Q: The target is a heavy metal transport/detoxification protein: MEKASMYIFGMSCAGCVASVKMALEDVPGVKHAAVDLEQCMAVVEYEAPATVEQLEMAVKEAGFTVEK

The starting antibody Fv, numbered sequentially along each chain, is: VH: EVQLLESGGGLVQPGGSLRLSCAASGFTIDTYYMSWVRQAPGKGLEWVSSILVELDLTYYADSVKGRFTISRDNSKNTLYLQMNSLRAEDTAVYYCARQDSSRDSKEGGLGVWGQGTTVTVSS VL: QAVLTQPASLSASPGASASLTCTLRSGINLGDYFIYWYQQKPGSPPQYLLRYKSDSNKQQGSGVPSRFSGSKDASANAGILLISGLQSEDEADYYCMIYYRGQAVFGGGTKLTVL

Here is the predicted structure of the unmutated complex.
């Protein structure tokens, strides 16, 4: 079980938080995602086959900017 | 009513250790970002350490890394700060604070604070 | 790392306005972050006042009078706390804060004197 933190910009509301959480949790191998609007952050617990690159892609495809 | 109550402060010699406690009531800490913030006499607020309790992720100010350890006991609904190798500059009132989550929306930032516990490091 | 700078003191008359600034060190764009404001009176813990990211993304703390408001000066990379209609009870220390990479970074604080 691995953990990754991502810093996410462009989230403005509870709907954005829910969208990011769903996008991350839909990646195969993700066990849990915690998304915090105020911290501009998501923390993800995952295992194979999920990779950090796939997690970042999922957030970008949901419409948000990602930094490490 | 949501409350935080710090305890465990006191007088200690340089190089000594103390453990601070923060008992939470009116909510459960297990999904919150919890912080310790200190204030030296006559000085401003200085963030010390935080924990994202749900994922056991910890963060430390550079001034305390390697000396302080933040932890919690969810069954006691209590946050801790273990302070080792104490120095005179660690003398301060230590506050426990909770971030209000975006899901709560009631207050932002560090919206709930305790009354603080005083640590004095003096020879 | 993130550093927030506030003037040490400010004075203003009752009924006037005070504009408290909080400048984020260059290299980190304040536009990406909520800036949070806290009031602290002697002998008491800080109290949350408000947060501001943009006019469409801001929040007033519970029970905080509307004469407290937040804004930003993008050219200065600074947050601003405006207190209008100053009252004697507004005399306090004021701190700004941002969350930055898991840290809760505070400014040095401004002592507001109402005379």
């Amino acid at each position: 079980m691995e953990k990754a933190s991502m810093y996410i910009f462009g989230m403005s509301c509870a709907g954005c938080v829910a969208s990011v959480k769903m996008a991350l949790e839909d990646v195969p191998g993700v066990k849990h995602a915690a998304v915090d609007l105020e911290q501009c952050m998501a923390v993800v617990e995952y295992e194979a086959p999920a990779t950090v690159e796939q997690l970042e892609m999922a957030v970008k495809e949901a419409g948000f900017t990602v930094e490490k | 009513e949501v409350q935080l109550l710090e305890s465990g402060g006191g007088l200690v010699q340089p190089g000594g250790s103390l453990r601070l406690s923060c008992a939470a009531s009116g909510f459960t800490i297990d999904t919150y970002y919890m912080s310790w913030v200190r204030q030296a006499p006559g000085k401003g607020l200085e963030w010390v350490s935080s924990i994202l309790v749900e994922l056991d992720l910890t963060y430390y100010a550079d001034s305390v890394k390697g000396r302080f350890t933040i932890s919690r006991d969810n069954s006691k609904n209590t946050l801790y700060l273990q302070m080792n190798s104490l120095r005179a500059e660690d003398t301060a009132v230590y506050y426990c604070a909770r971030q209000d989550s975006s899901r709560d929306s009631k207050e932002g930032g560090l919206g709930v604070w305790g009354q603080g516990t005083t640590v004095t490091v003096s020879s | 790392q993130a550093v927030l700078t506030q003037p040490a003191s400010l004075s203003a008359s009752p009924g006037a306005s005070a504009s408290l600034t909080c400048t984020l060190r260059s290299g980190i764009n304040l536009g990406d972050y909520f800036i949070y404001w806290y009031q602290q009176k002697p002998g008491s813990p800080p109290q949350y006042l408000l947060r501001y990211k943009s006019d469409s993304n801001k929040q007033q703390g519970s029970g905080v009078p509307s004469r407290f408001s937040g804004s930003k000066d993008a050219s200065a990379n600074a947050g601003i706390l405006l207190i209008s209609g100053l009252q004697s009870e507004d005399e306090a220390d004021y701190y700004c804060m941002i969350y930055y990479r898991g840290q809760a970074v505070f400014g040095g604080g401004t002592k507001l004197t109402v005379l």

A: Every structure and binding effect discussed here is computed, not measured.

Q: After R to P at light-chain position 101, does the antibody bind more or less avidly?

A: Far less avidly, the prediction suggests. In CDR-L3, R101 rests against target Y7 and hydrogen-bonds to the backbone of target K68. Proline lacks that reach, donates no hydrogen bond and may distort the loop. The mutant has no reliable modelled placement, so these reasons are inferences.

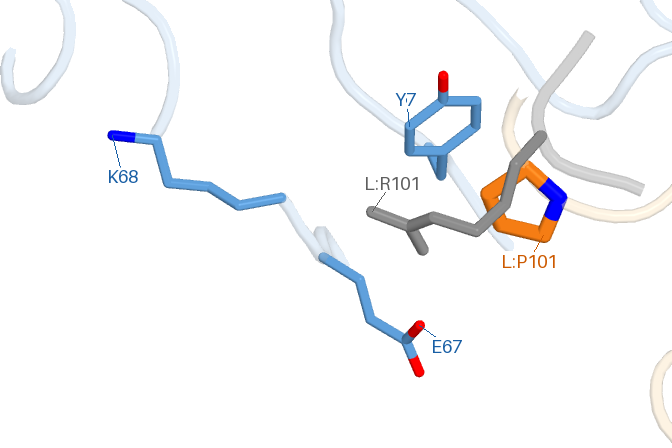
Light-chain R to P at 101, overlaid on the template's pose near target Y7, E67 and K68, with the old side chain gray, the new orange and target residues blue. The close-ups each come from a single predicted structure, whose polar contacts are dashed; the text goes by what most predictions agree on, which may be fewer bonds.

Q: How would D to I at light-chain position 32 alter the interaction?

A: It is predicted to weaken it greatly. D32, in CDR-L1, lies against target F9. Isoleucine might seem a better partner for that ring, yet no convincing complex emerges. Perhaps aspartate helps shape the loop.

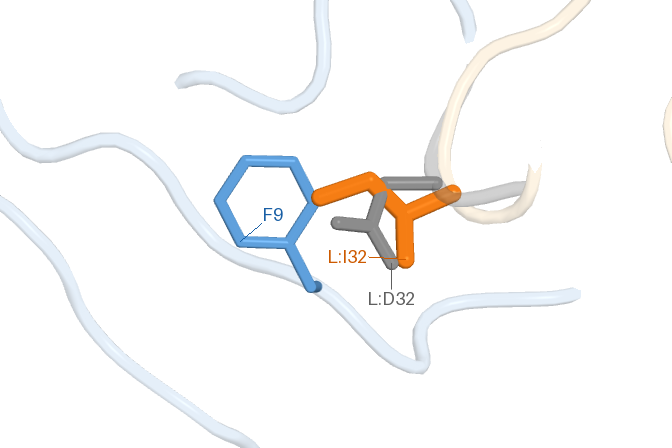
Light-chain D to I at 32, overlaid on the template's pose beside target F9.

Q: Does F to W at light-chain position 34 favour or disfavour binding?

A: It strongly disfavours predicted binding. F34, in CDR-L1, sits against E38 on a target helix. The mutant's position is uncertain, but the larger ring may crowd the other antibody residues gathered around that glutamate.

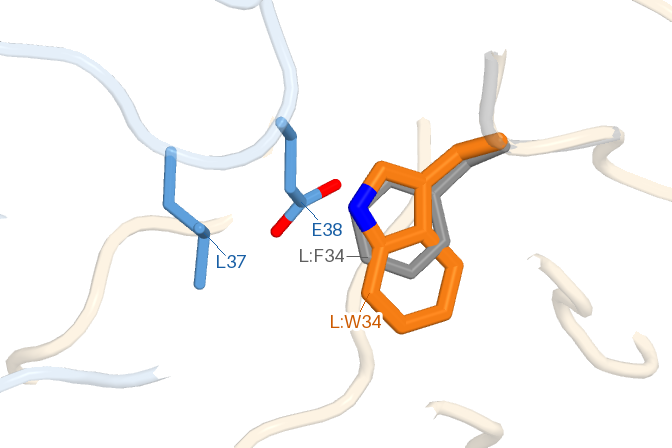
Light-chain F to W at 34, overlaid on the template's pose near target L37 and E38.

Q: Should Q to H at heavy-chain position 99 count as a gain of binding?

A: No, a large loss is predicted. Q99, in CDR-H3, hydrogen-bonds to target D36 and Q39. Its flexible amide can both donate and accept, in a geometry that histidine's ring probably cannot copy. No dependable binding mode appears.

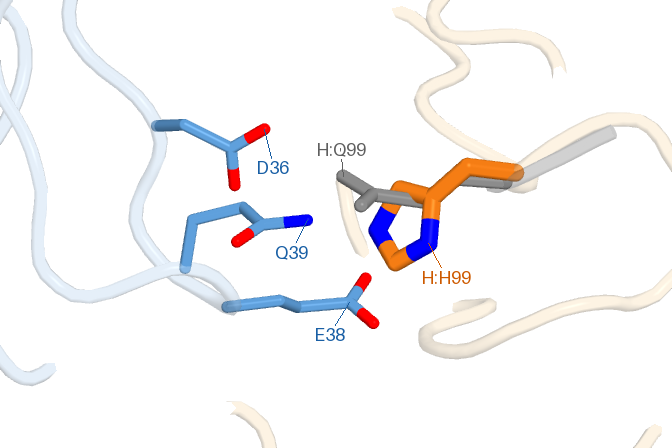
Heavy-chain Q to H at 99, overlaid on the template's pose near target D36, E38 and Q39.

Q: Does binding survive S to Y at heavy-chain position 102 together with R to E at heavy-chain position 103?

A: Yes, and it is predicted to improve, so this mutant becomes the template. Both positions are in CDR-H3. Tyrosine meets target L37 as serine does, and may cover that hydrophobic side chain more fully. Neither residue at 103 touches the target consistently. Either change could be responsible.

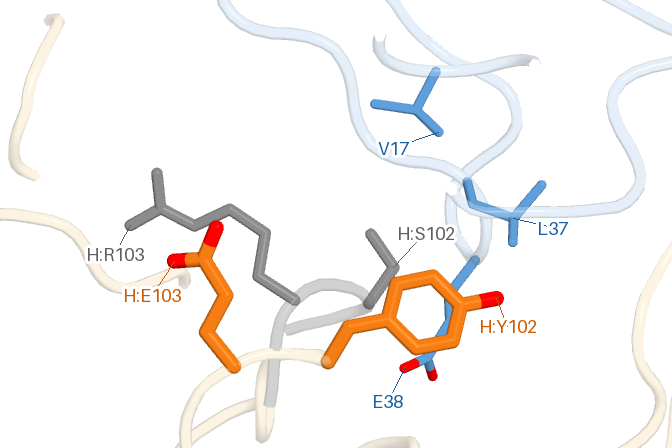
Heavy-chain S to Y at 102 and R to E at 103, with target V17, L37 and E38.

Q: Is Y to F at light-chain position 36, with G to R at light-chain position 102, harmful or helpful?

A: Very harmful, by prediction, and the complex is poorly defined. In CDR-L1, Y36 hydrogen-bonds to target E38, and phenylalanine lacks the hydroxyl for this. In CDR-L3, G102 grazes target Y7 and Q39, where arginine may not fit. This pair cannot separate those effects.

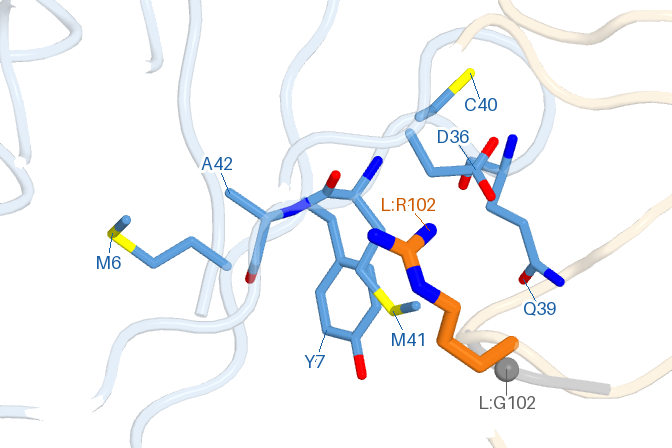
Light-chain G to R at 102, overlaid on the template's pose near target Y7, Q39 and M41.

Q: After G to K at heavy-chain position 108 and G to H at heavy-chain position 109, is binding more or less avid?

A: Much less avid, as modelled. In CDR-H3, G108 skims target E38, while G109 hydrogen-bonds to it through the backbone. The mutant cannot be placed reliably. Glycine may permit a loop shape that larger residues resist.

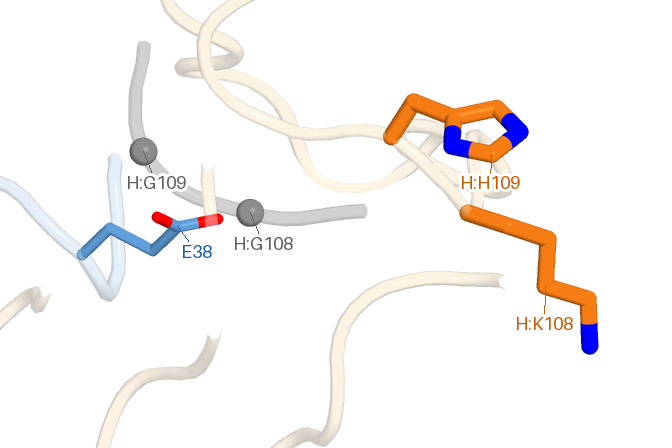
Heavy-chain G to K at 108 and G to H at 109, overlaid on the template's pose beside target E38.

Q: How would L to W at heavy-chain position 55, plus Y to V at light-chain position 33, affect the interaction?

A: It is expected to weaken it sharply. Heavy-chain L55, in CDR-H2, nestles against target V43 and E45 and makes a backbone hydrogen bond to target K3. Light-chain Y33, in CDR-L1, meets target F9. No clear arrangement emerges; tryptophan may be too bulky, valine too short, or both.

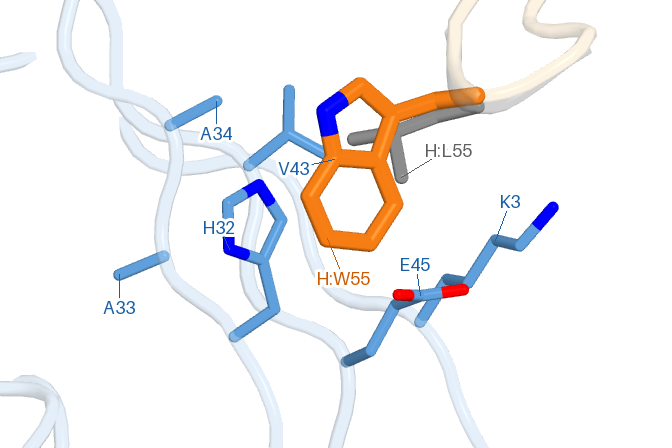
Heavy-chain L to W at 55, overlaid on the template's pose near target K3, H32, V43 and E45.

Q: Does G to R at light-chain position 102, alone, favour or disfavour binding?

A: It strongly disfavours computed binding, leaving the complex uncertain even with light-chain Y36 intact. Glycine's faint contact with target Y7 and Q39 may mark a tight space, or CDR-L3 may need its flexibility.

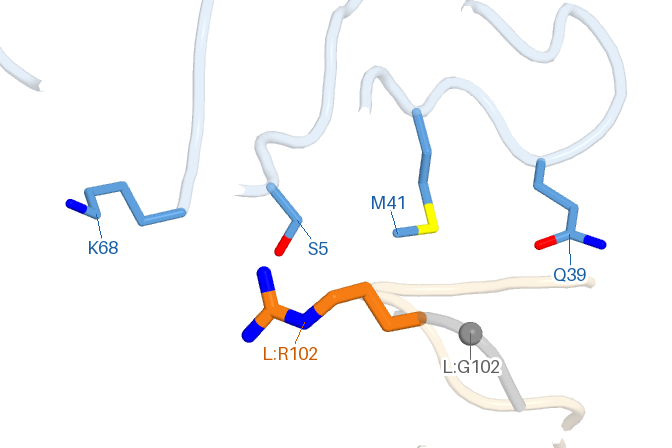
Light-chain G to R at 102, with target S5, Q39, M41 and K68.

Q: Is G to R at heavy-chain position 108 a gain-of-binding change?

A: No, predicted binding falls steeply. A positive charge near target E38 looks attractive, but the mutant yields no trustworthy complex. Although glycine only brushes that glutamate, it may be important to the shape of CDR-H3.

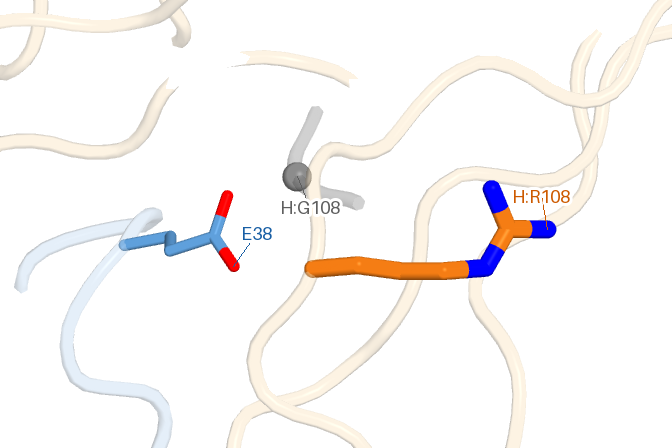
Heavy-chain G to R at 108, overlaid on the template's pose beside target E38.

Q: Does binding stay intact after Y to E at heavy-chain position 59 and F to Y at light-chain position 34?

A: No, it is predicted to weaken greatly, with no settled placement. Heavy-chain Y59, in CDR-H2, lightly touches target M41, a poor partner for a charge. Light-chain F34 lies against target L37 and E38, where an added hydroxyl may be unwelcome. Either could explain the loss.

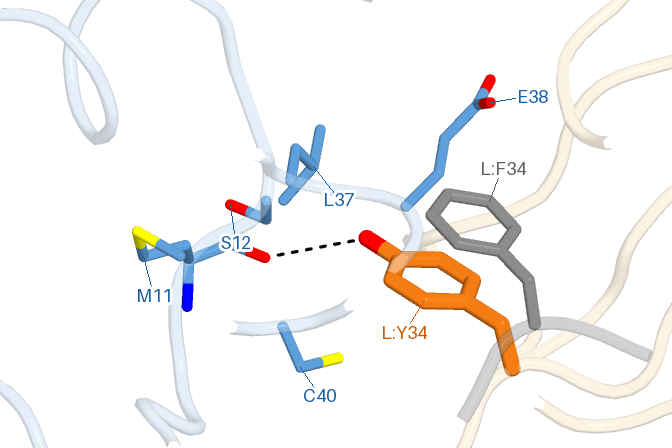
Light-chain F to Y at 34, with target M11, S12, L37, E38 and C40.

Q: Is L to V at heavy-chain position 57 harmful or helpful?

A: Very helpful, by prediction, and this mutant becomes the template. In CDR-H2, valine keeps leucine's contact with V43 on a target strand. New contacts appear nearby: heavy-chain Y33 meets target D36 and M41, and heavy-chain L52 reaches target V43. The shorter side chain plausibly lets its neighbours settle closer.

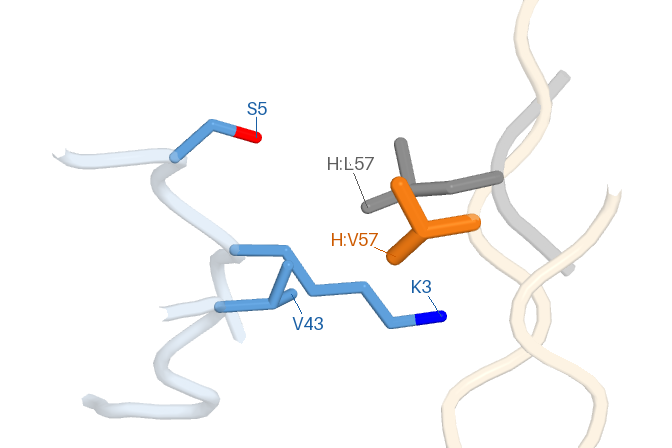
Heavy-chain L to V at 57, with target K3, S5 and V43.

Q: After L to N at heavy-chain position 55 and D to N at heavy-chain position 56, is binding more or less avid?

A: Far less avid, as computed. In this template's CDR-H2, L55 rests against target H32, V43 and E45, while D56 just reaches target K3. The changes remove hydrophobic surface and a negative charge near that lysine. Either may matter, but the mutant's contacts are unresolved.

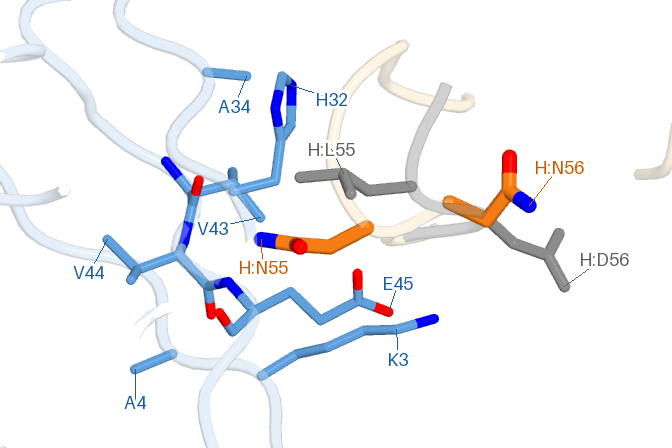
Heavy-chain L to N at 55 and D to N at 56, overlaid on the template's pose near target K3, H32, V43 and E45.

Q: How would L to K at heavy-chain position 55, with Y to M at light-chain position 33, alter the interaction?

A: It is predicted to weaken it severely, leaving no credible placement. Lysine could in principle pair with target E45, but it also brings charge near target V43 and K3. Methionine gives up the aromatic ring beside target F9. Neither change is isolated.

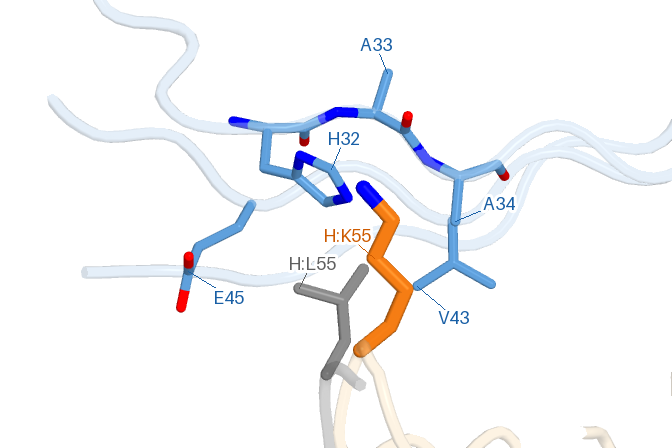
Heavy-chain L to K at 55, overlaid on the template's pose near target H32, V43 and E45.

Q: Do L to E at heavy-chain position 55 and D to H at heavy-chain position 100 favour or disfavour binding?

A: They strongly disfavour modelled binding. Glutamate keeps none of leucine's steady contacts, while histidine, in CDR-H3, leans on target E38, which aspartate only grazes. Heavy-chain E54 trades its hydrogen bond with target H32 for contact with target V43, and heavy-chain L52 loses that valine. Heavy-chain D56 gains a salt bridge to target K3, but the gains apparently cannot offset the disturbance in CDR-H2.

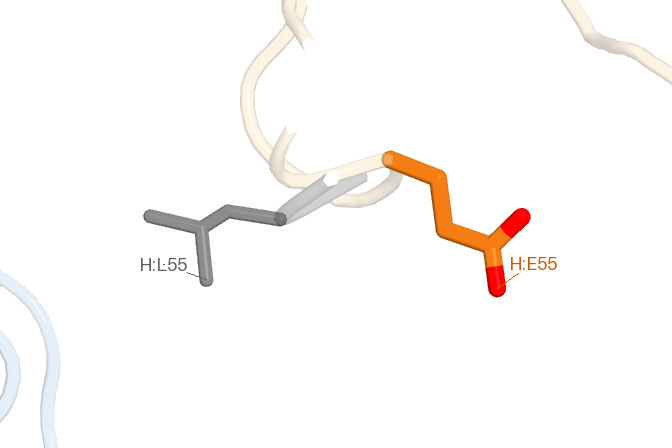
Heavy-chain L to E at 55, with the template overlaid on the mutant's pose.

Q: Should N to R at light-chain position 57 count as a gain of binding?

A: No, a large loss is expected. N57, in CDR-L2, hydrogen-bonds to the backbone of target S12. Arginine also bonds to that loop residue and rests against it, but contacts disappear elsewhere: heavy-chain Y102 and light-chain Y36 no longer press against target E38, nor light-chain F34 against target L37. The longer side chain may nudge the helix away.

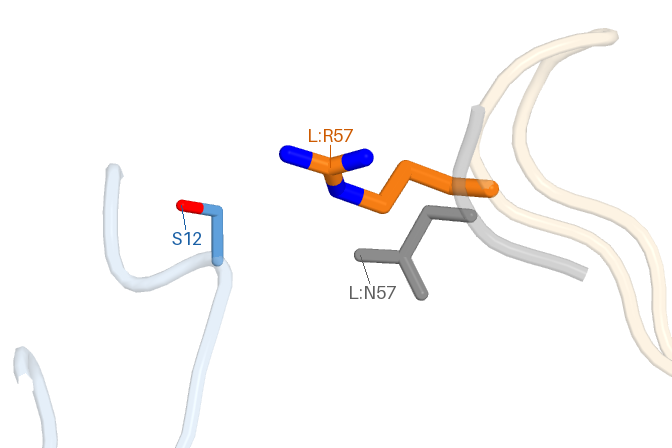
Light-chain N to R at 57, with target S12.

Q: Does binding survive Q to Y at heavy-chain position 99 and Y to T at light-chain position 99?

A: No, predicted binding drops sharply, and the arrangement becomes uncertain. Heavy-chain Q99 hydrogen-bonds to target D36 and Q39, where tyrosine may be too large. Light-chain Y99, in CDR-L3, covers target E38 and Q39, which threonine probably cannot span. Their separate shares are unknown.

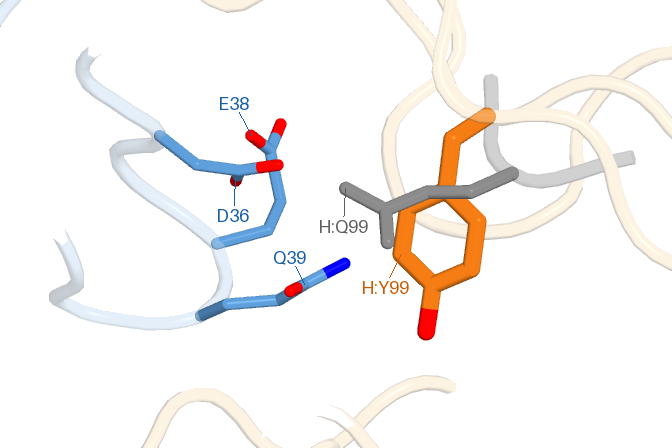
Heavy-chain Q to Y at 99, with target D36, E38 and Q39.

Q: Which design is best overall?

A: The one carrying heavy-chain L to V at position 57, S to Y at position 102 and R to E at position 103, which is predicted to bind far better than the start. Its sequence is: VH: EVQLLESGGGLVQPGGSLRLSCAASGFTIDTYYMSWVRQAPGKGLEWVSSILVELDVTYYADSVKGRFTISRDNSKNTLYLQMNSLRAEDTAVYYCARQDSYEDSKEGGLGVWGQGTTVTVSS VL: QAVLTQPASLSASPGASASLTCTLRSGINLGDYFIYWYQQKPGSPPQYLLRYKSDSNKQQGSGVPSRFSGSKDASANAGILLISGLQSEDEADYYCMIYYRGQAVFGGGTKLTVL

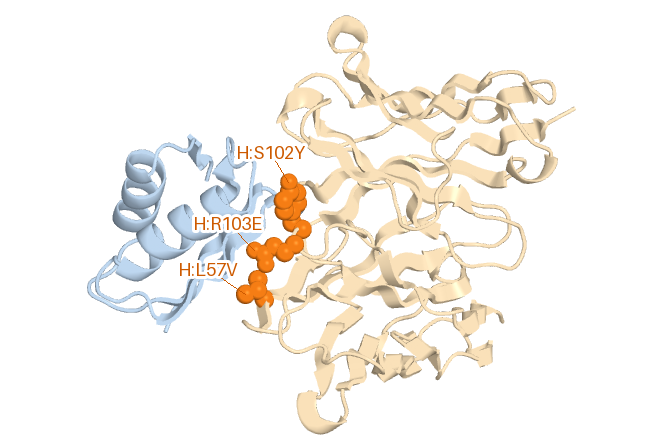
The final complex, with the target pale blue, the antibody pale orange and side chains that differ from the start as orange spheres.

Q: What does this target want from a binder?

A: The predictions favour precise polar contacts, framed by aromatic rings, around target residues 36 to 39. Target E38 takes a salt bridge from light-chain framework R51 and hydrogen bonds from light-chain Y36 and the heavy-chain G109 backbone. Heavy-chain Q99 offers its amide to target D36 and Q39. Heavy-chain Y33 and Y102 and light-chain F34 and Y99 supply the rings.

On the target's strands, they favour modest aliphatic side chains around V43: heavy-chain L52, L55 and V57, with valine well ahead of leucine at 57. Heavy-chain E54 bonds to target H32, light-chain D32 and Y33 meet target F9, and light-chain R101 reaches target Y7, E67 and K68.

They disfavour arginine in place of glycine at heavy-chain 108 or light-chain 102, tryptophan at light-chain 34, arginine at light-chain 57, isoleucine at light-chain 32, proline at light-chain 101 and histidine at heavy-chain 99. Every mutant replacing heavy-chain L55 also fares badly, though each carries another change. Added bulk or a seemingly complementary charge is no guarantee of better predicted binding, so judge a change by what happens to its neighbours' contacts too.